Substitutions in a minibinder against antibiotic biosynthesis monooxygenase

The target was antibiotic biosynthesis monooxygenase.

Target sequence: MITVSNRIPVHPDHSEAFEKRFQERLGLVDKMDGFIAYRLLRPTKEDQPYVVLTFWESEEKFRAWTSSDEFREQHKKERTLGPEAFTGPVQLEVHEIAQESGATLS

Starting binder sequence: EPIEDTPRGRELLRLALEFARERNMAAFDGAVEWVEDDDGNVYFAFFSDLKGFPPNYVRVSPDGEVSAVVDKKEIRRILDRIEEQ

This is the structural model for those sequences.
């Protein structure tokens, strides 16, 4: 099991619009083979990005999604927030879960 | 002729993907748009692994220099050209 973190630097004036627009689209990825879960992480300080954290069965499953026709078709005709909503590039990181503890994630 | 069907286009894409990978920028060859400006710069818009937001933008100059595009006016021009195609 792996995590994929997209670190998205959103301008503070656009935070509400970002959360709303992103939430409206997340349901499409929920049906992908190997997708496990998602979390949208809101920054607690202005100089920190949003993090879209997804959990996948394997890196192979994640790469199959990003190489799929479904992925390509979903990005056609997409209307995004304008460039004014963001303050820099999206950073992407992939991690294996090496350790975990605790039973409550709410 | 689509730039992606030429040796030049494939090399430019390879350079842009390598640049992005070195900087941990999200970039996937499965979801990319291309435009070329009148000065011979080629711009890539790499869409994220999730549907929505935002693309990462990479410029390759005619002499092979690679840079991230972060200026909002330049990004708007890239998006406008992509929509015209």
């Amino acid at each position: 099991m792996i995590t994929v973190s997209n670190r998205i630097p959103v301008h503070p004036d656009h935070s509400e619009a970002f959360e709303k627009r992103f939430q409206e689209r997340l349901g499409l990825v929920d049906k992908m083979d190997g997708f496990i879960a998602y979390r949208l992480l809101r920054p607690t300080k202005e100089d920190q990005p949003y993090v879209v954290l997804t959990f996948w069965e394997s890196e192979e499953k994640f790469r199959a999604w990003t190489s799929s026709d479904e992925f390509r078709e979903q990005h056609k005709k997409e209307r995004t927030l304008g460039p004014e909503a963001f303050t820099g590039p999206v950073q992407l990181e992939v991690h294996e879960i090496a350790q975990e503890s605790g039973a409550t994630l709410s | 002729e689509p730039i992606e069907d030429t040796p030049r286009g494939r090399e430019l894409l390879r350079l842009a993907l390598e640049f992005a990978r070195e900087r941990n920028m999200a970039a996937f060859d499965g979801a990319v748009e291309w435009v070329e400006d009148d000065d011979g710069n080629v711009y890539f818009a790499f869409f994220s692994d999730l549907k929505g937001f935002p693309p990462n933008y990479v410029r390759v100059s005619p002499d092979g220099e690679v840079s991230a595009v972060v200026d909002k006016k330049e990004i708007r021009r890239i998006l406008d050209r992509i929509e015209e195609q």

All structures and binding changes were predicted computationally, not measured.

The first variant, N24F/A26V, altered a binder loop in which Asn24 and Ala26 formed backbone hydrogen bonds with target Leu92 and Val90, respectively; Ala26 also touched Leu92. This form was predicted to grip the target far less tightly than the starting design, which remained the baseline. It could not be placed reliably. The bulkier side chains may have disrupted the backbone pairing.

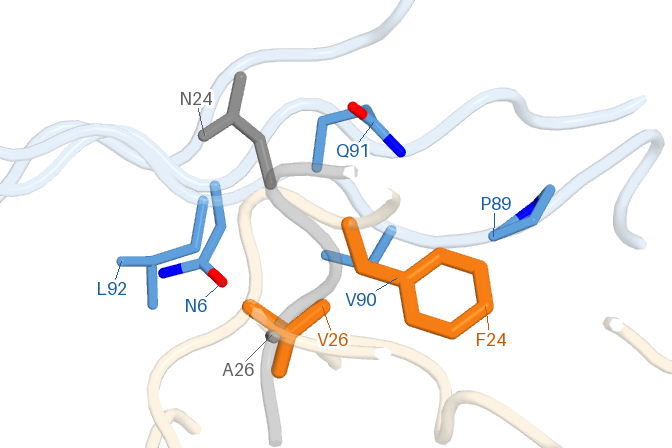
N24F/A26V overlaid on the baseline pose near target Val90 and Leu92, with old side chains gray, new ones orange and target residues blue. These views use one predicted model apiece and draw its polar contacts as dashes; only those that persist from model to model count as bonds in the text.

F28Y added a hydroxyl to a loop phenylalanine lying against target Phe62, Thr66, Phe71 and Leu92. Predicted binding held roughly steady, and the baseline was retained. Tyr28 kept only Thr66 and Phe71, suggesting that some of this packing was dispensable.

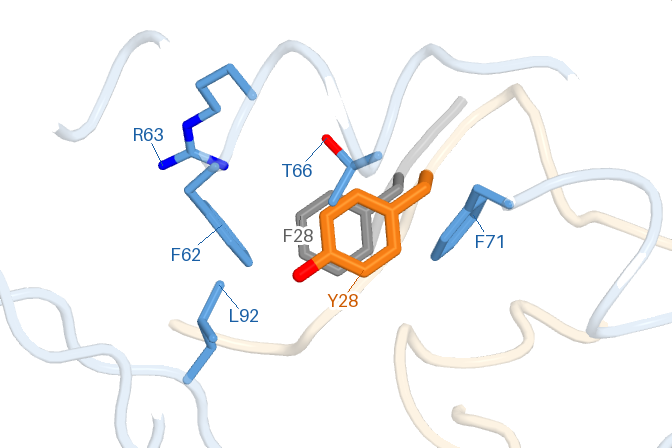
F28Y near target Phe62, Thr66, Phe71 and Leu92.

D49A/K72R replaced loop residue Asp49, which hydrogen-bonded to target Asn6 and Trp65 and touched Phe62, and second-helix Lys72, which touched target Pro83 and Glu84. The variant was expected to bind about as avidly as the baseline and was not kept. Ala49 lost only the Asn6 bond, while Arg72 added one to the backbone of target Phe86. These changes may have been minor or offsetting.

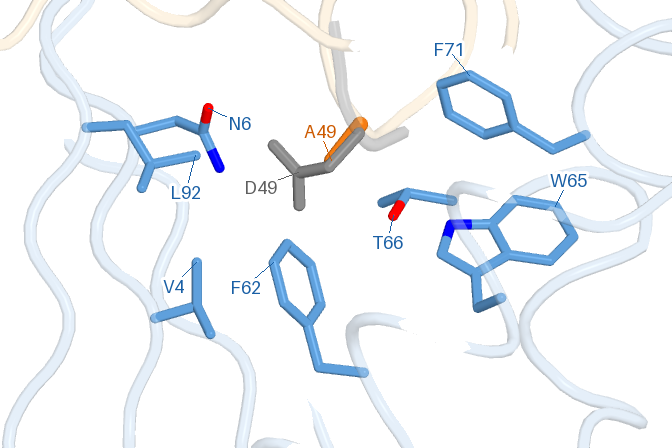
D49A near target Asn6, Phe62 and Trp65.

S48K replaced a loop serine whose backbone hydrogen-bonded to target His75. In the prediction, it underperformed the baseline. That bond survived, but the binder's neighboring Asp49 lost target Asn6, Phe62 and Trp65, so the long, charged lysine probably displaced the loop.

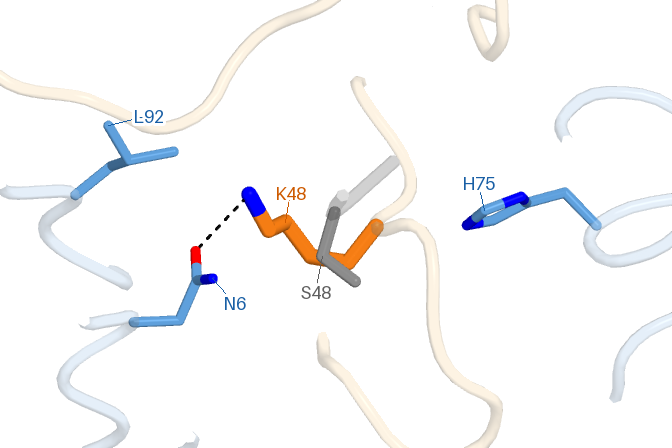
S48K near target Asn6, His75 and Leu92.

N24V changed the asparagine paired with the backbone of target Leu92. This form was computed to grip far less tightly, with no reliable bound arrangement. Asparagine readily adopts backbone angles that branched valine disfavors, which could have mattered for the loop's shape.

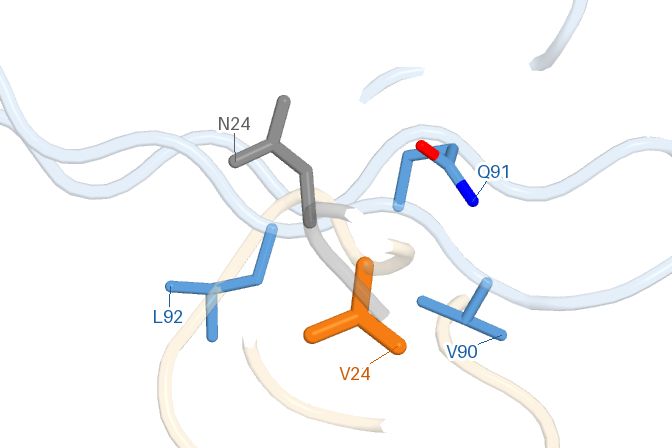
N24V overlaid on the baseline pose near target Val90, Gln91 and Leu92.

N56D/L79E introduced two acidic residues. Third-strand Asn56 had touched target Pro89 and Val90 and hydrogen-bonded to the latter's backbone, while second-helix Leu79 had rested on target Pro83. Predicted binding weakened sharply. Asp56 kept the bond but not the Val90 packing, Glu79 only grazed Pro83, and binder Ala26 lost its backbone bond to Val90. Charge may have been poorly tolerated against these nonpolar surfaces, although neither substitution was tested alone.

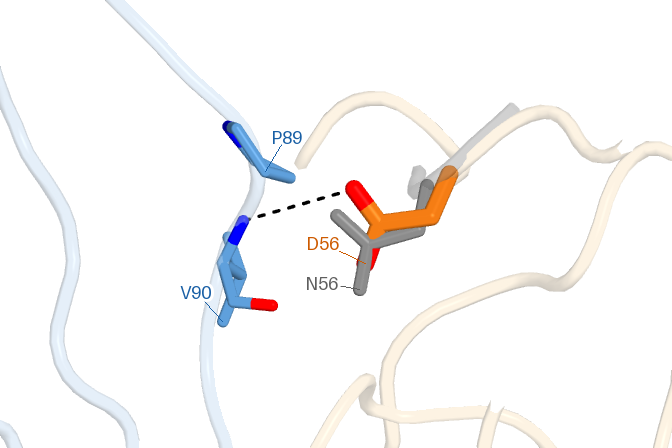
N56D near target Pro89 and Val90.

A26V alone enlarged the alanine that bonded to target Val90 and touched Leu92. The variant was expected to bind less avidly than the baseline. Val26 kept the bond and contacted target Val90, Gln91 and Leu92, but binder Pro54 lost target Ile8, suggesting that the added bulk shifted the binder. The milder decline implied that N24F had contributed to the first variant's larger one.

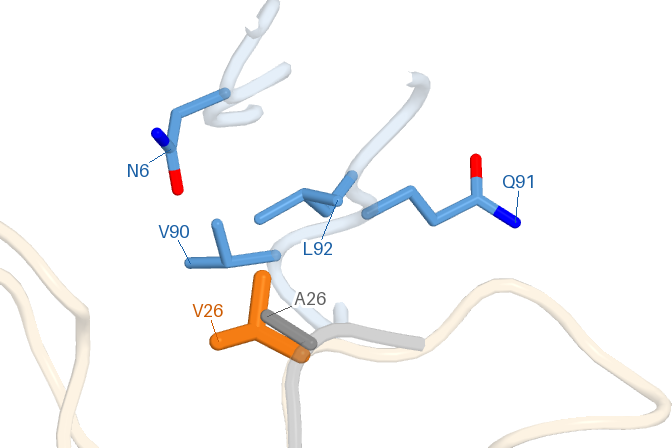
A26V near target Val90, Gln91 and Leu92.

G30N/L50M changed two loops, where Gly30 made a backbone hydrogen bond to target Arg72 and Leu50 touched target Val29 and Val52. The variant was predicted to outbind the baseline and replaced it. Asn30 bonded to the backbones of target Thr66 and Ser67 and touched Phe71. Met50 kept the leucine's partners and added target Phe22, Leu26 and Thr54, while binder Lys51 gained a salt bridge to target Glu78. The new polar contacts, methionine's flexible reach into a largely hydrophobic patch, or both could have accounted for the gain.

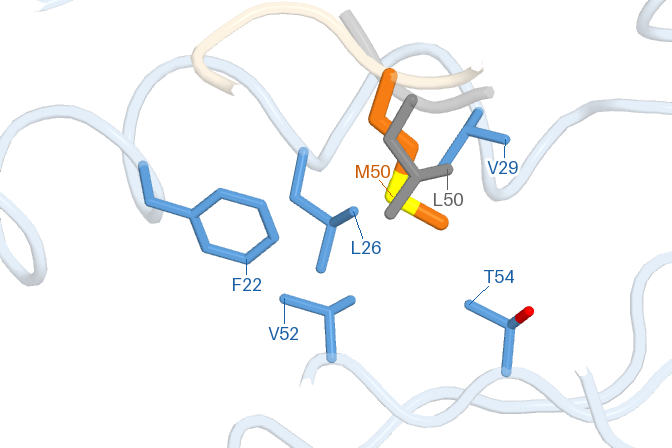
L50M near target Phe22, Leu26, Val29, Val52 and Thr54.

R76Y replaced a second-helix arginine that touched target Pro83 and formed a salt bridge with Glu84. This form was modelled as gripping about as tightly as the new baseline and was not kept. Tyr76 retained Pro83 and hydrogen-bonded to Glu84, suggesting that the charge was unnecessary.

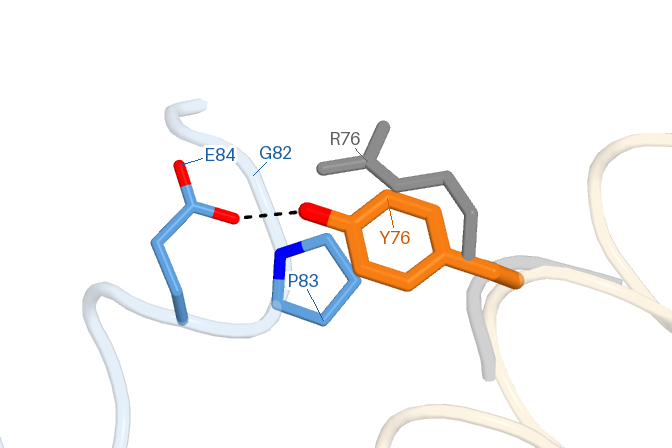
R76Y near target Gly82, Pro83 and Glu84.

R23Q/R76K changed the same arginine together with first-helix Arg23, whose backbone bonded to target Gln91. Computed binding held about steady, leaving the baseline in place. Gln23 scarcely reached Gln91 and Lys76 made no persistent contact, so both arginines appeared peripheral.

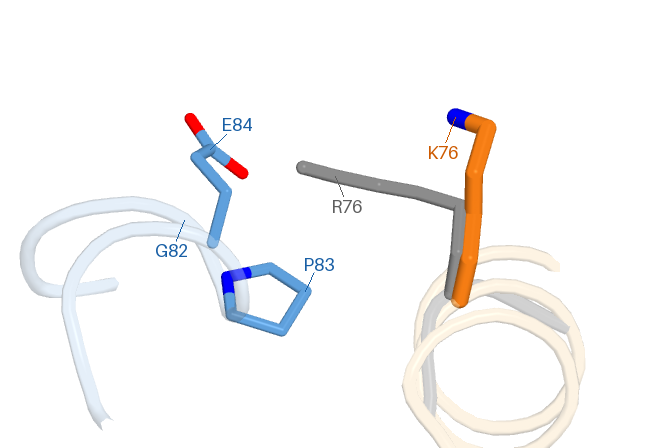
R76K near target Gly82, Pro83 and Glu84.

E11R/N30P replaced first-helix Glu11, which had no stable target contact, and Asn30, which engaged target Thr66, Ser67 and Phe71. The variant was expected to bind less avidly than the baseline. Arg11 remained unengaged. Pro30 touched target Thr66, Ser67 and Arg72 and made a backbone bond to Arg72, but lacked the asparagine's hydrogen bonds. Their loss or proline's rigidity offered a plausible cause, though the charge reversal could not be excluded.

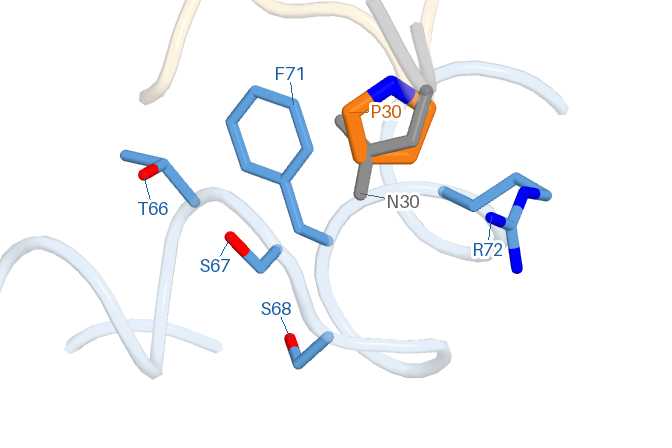
N30P near target Thr66, Ser67, Phe71 and Arg72.

N24Y placed an aromatic ring at the loop position paired with target Leu92. It was predicted to underperform the baseline by a wide margin, and no dependable complex emerged. As with valine and phenylalanine, the replacement may have failed to support a loop shape favored by asparagine.

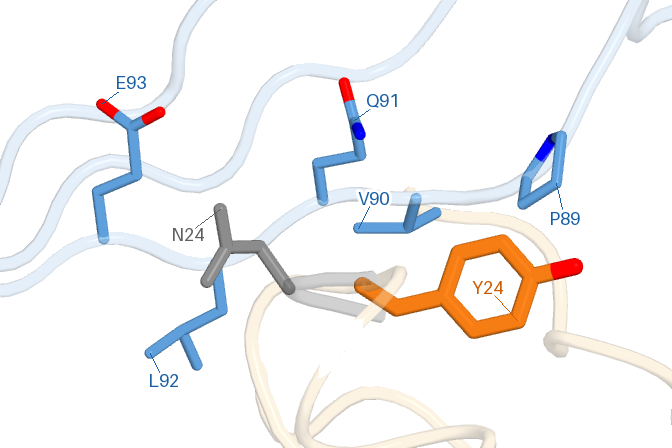
N24Y overlaid on the baseline pose near target Gln91, Leu92 and Glu93.

V32N/N56F changed first-strand Val32, which grazed target His75, and Asn56, which engaged target Pro89 and Val90. This form was predicted to grip far less tightly, and its placement was uncertain. Phenylalanine could not supply the side-chain hydrogen bond to Val90, but losing valine might also have destabilized the binder's sheet.

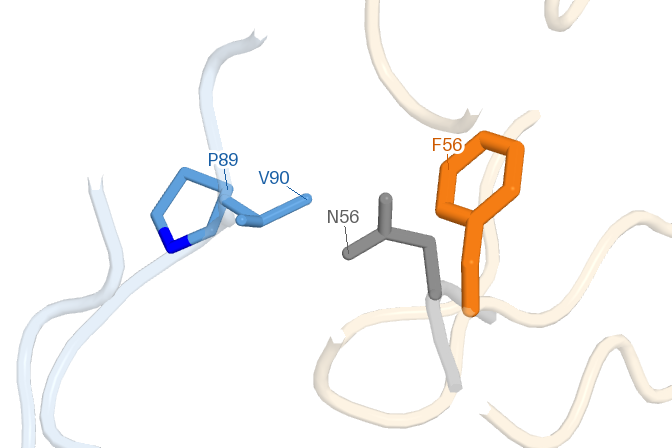
N56F near target Pro89 and Val90.

F28Y was tested again on the G30N/L50M baseline, where Phe28 touched target Thr66, Phe71 and Leu92. Modelled binding stayed about level, and phenylalanine was retained. Tyr28 again kept Thr66 and Phe71, consistent with either ring serving here.

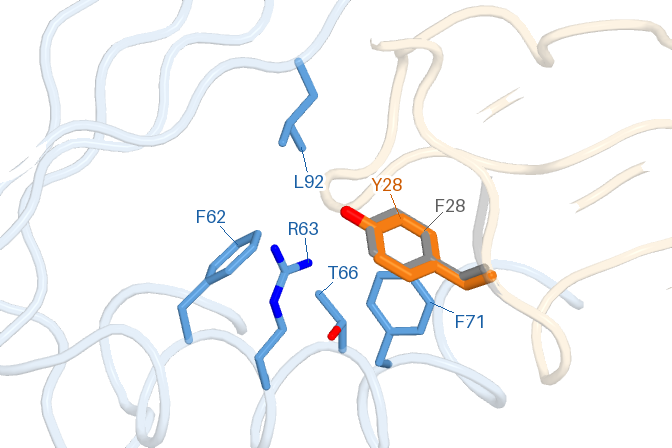
F28Y near target Thr66, Phe71 and Leu92.

F53I replaced a loop phenylalanine lying against target Asn6, Ile8, Phe22 and Val52. The variant was expected to bind more avidly and became the baseline. Ile53 preserved those contacts and added target Val90, while binder Ser48 gained a hydrogen bond to target Asn6 and binder Met50 reached target Tyr38. The compact, branched side chain probably let the loop settle better against the target's strands.

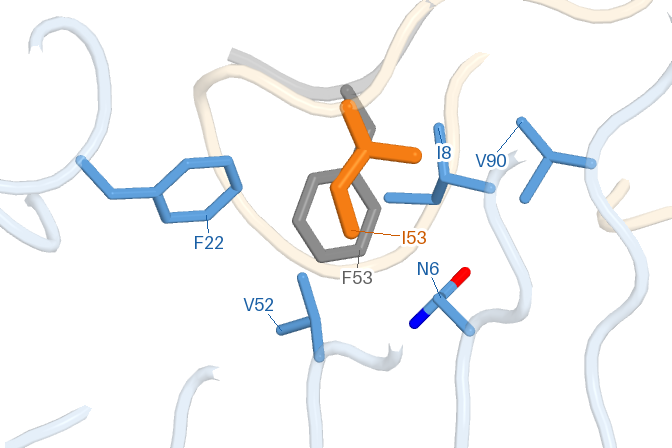
F53I near target Asn6, Ile8, Phe22, Val52 and Val90.

D49F replaced the aspartate that engaged target Asn6, Phe62 and Trp65. It was predicted to roughly match the baseline and was not adopted. Phe49 kept the backbone bond to Trp65 and packed against target Val4, Val29, Thr54, Phe62, Trp65, Phe71 and Leu92. However, neither it nor binder Ser48 now bonded to Asn6, so the added burial may only have compensated for lost polar contacts.

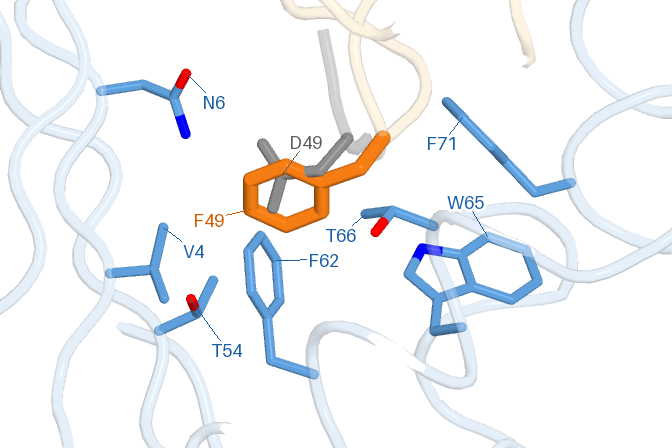
D49F near target Val4, Asn6, Phe62, Trp65 and Phe71.

G52E/R76Y changed loop residue Gly52, whose backbone bonded to target Glu78, and Arg76, which engaged target Pro83 and Glu84. This form was computed to grip about as tightly, and the baseline stood. Glu52 exchanged the Glu78 bond for packing against target Phe22 and Arg25, apparently an even trade, and Tyr76 again bonded to Glu84.

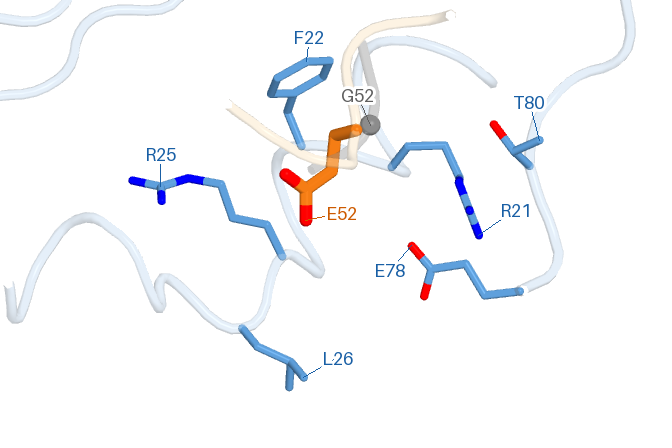
G52E near target Phe22, Arg25 and Glu78.

F47Y/I53L altered second-strand Phe47, which touched target His75, and Ile53, which touched target Asn6, Ile8, Phe22, Val52 and Val90. The variant was predicted to underperform the baseline. Tyr47 added contact with target Glu78, whose salt bridge to binder Lys51 disappeared. Leu53 gained target Phe18 but lost Val52 and Val90. Either competition for Glu78 or leucine's different branching could have been responsible.

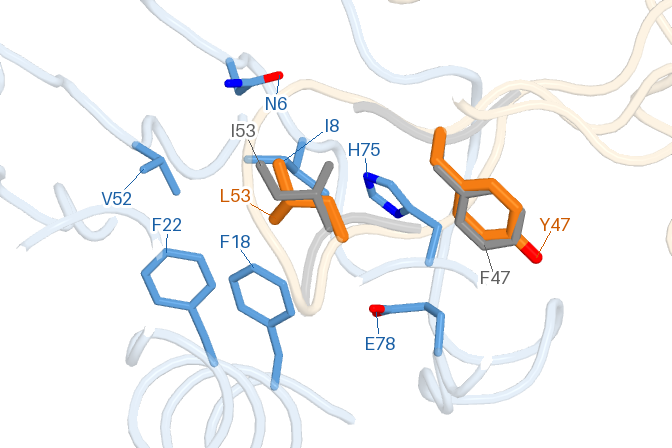
F47Y/I53L near target Phe18, Phe22, Val52, His75 and Glu78.

The best design carried G30N/L50M/F53I. It was predicted to bind far better than the starting design, through a confidently modelled interface.

Final binder sequence: EPIEDTPRGRELLRLALEFARERNMAAFDNAVEWVEDDDGNVYFAFFSDMKGIPPNYVRVSPDGEVSAVVDKKEIRRILDRIEEQ

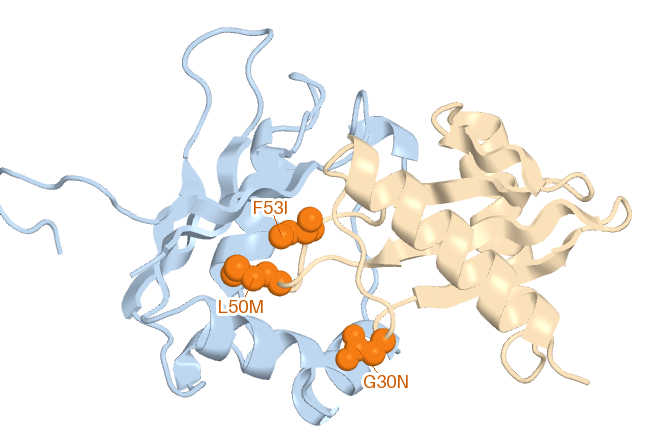
The final complex, with the target pale blue, the binder pale orange and the substituted side chains as orange spheres.

Overall, the predictions favored a binder that paired its backbone with target Val90 and Leu92, with asparagine at position 24 and a small alanine at 26, supported by a neutral Asn56. They favored well-fitted aliphatic side chains against the hydrophobic surface around target Val52: Ile53, the only gain isolated by a single substitution, and Met50, which arrived together with the hydrogen-bonding Asn30 beside target Thr66. Either phenylalanine or tyrosine served at binder position 28, and positions 23, 49, 52, 72 and 76 tolerated the replacements tried. The predictions disfavored replacing Asn24, enlarging Ala26 or placing lysine at 48. On the weaker evidence of paired substitutions, they also disfavored proline at 30, aspartate or phenylalanine at 56, asparagine at 32, glutamate at 79 and F47Y/I53L. Additional contacts alone did not ensure better predicted binding, and fit that preserved neighboring interactions appeared to matter more.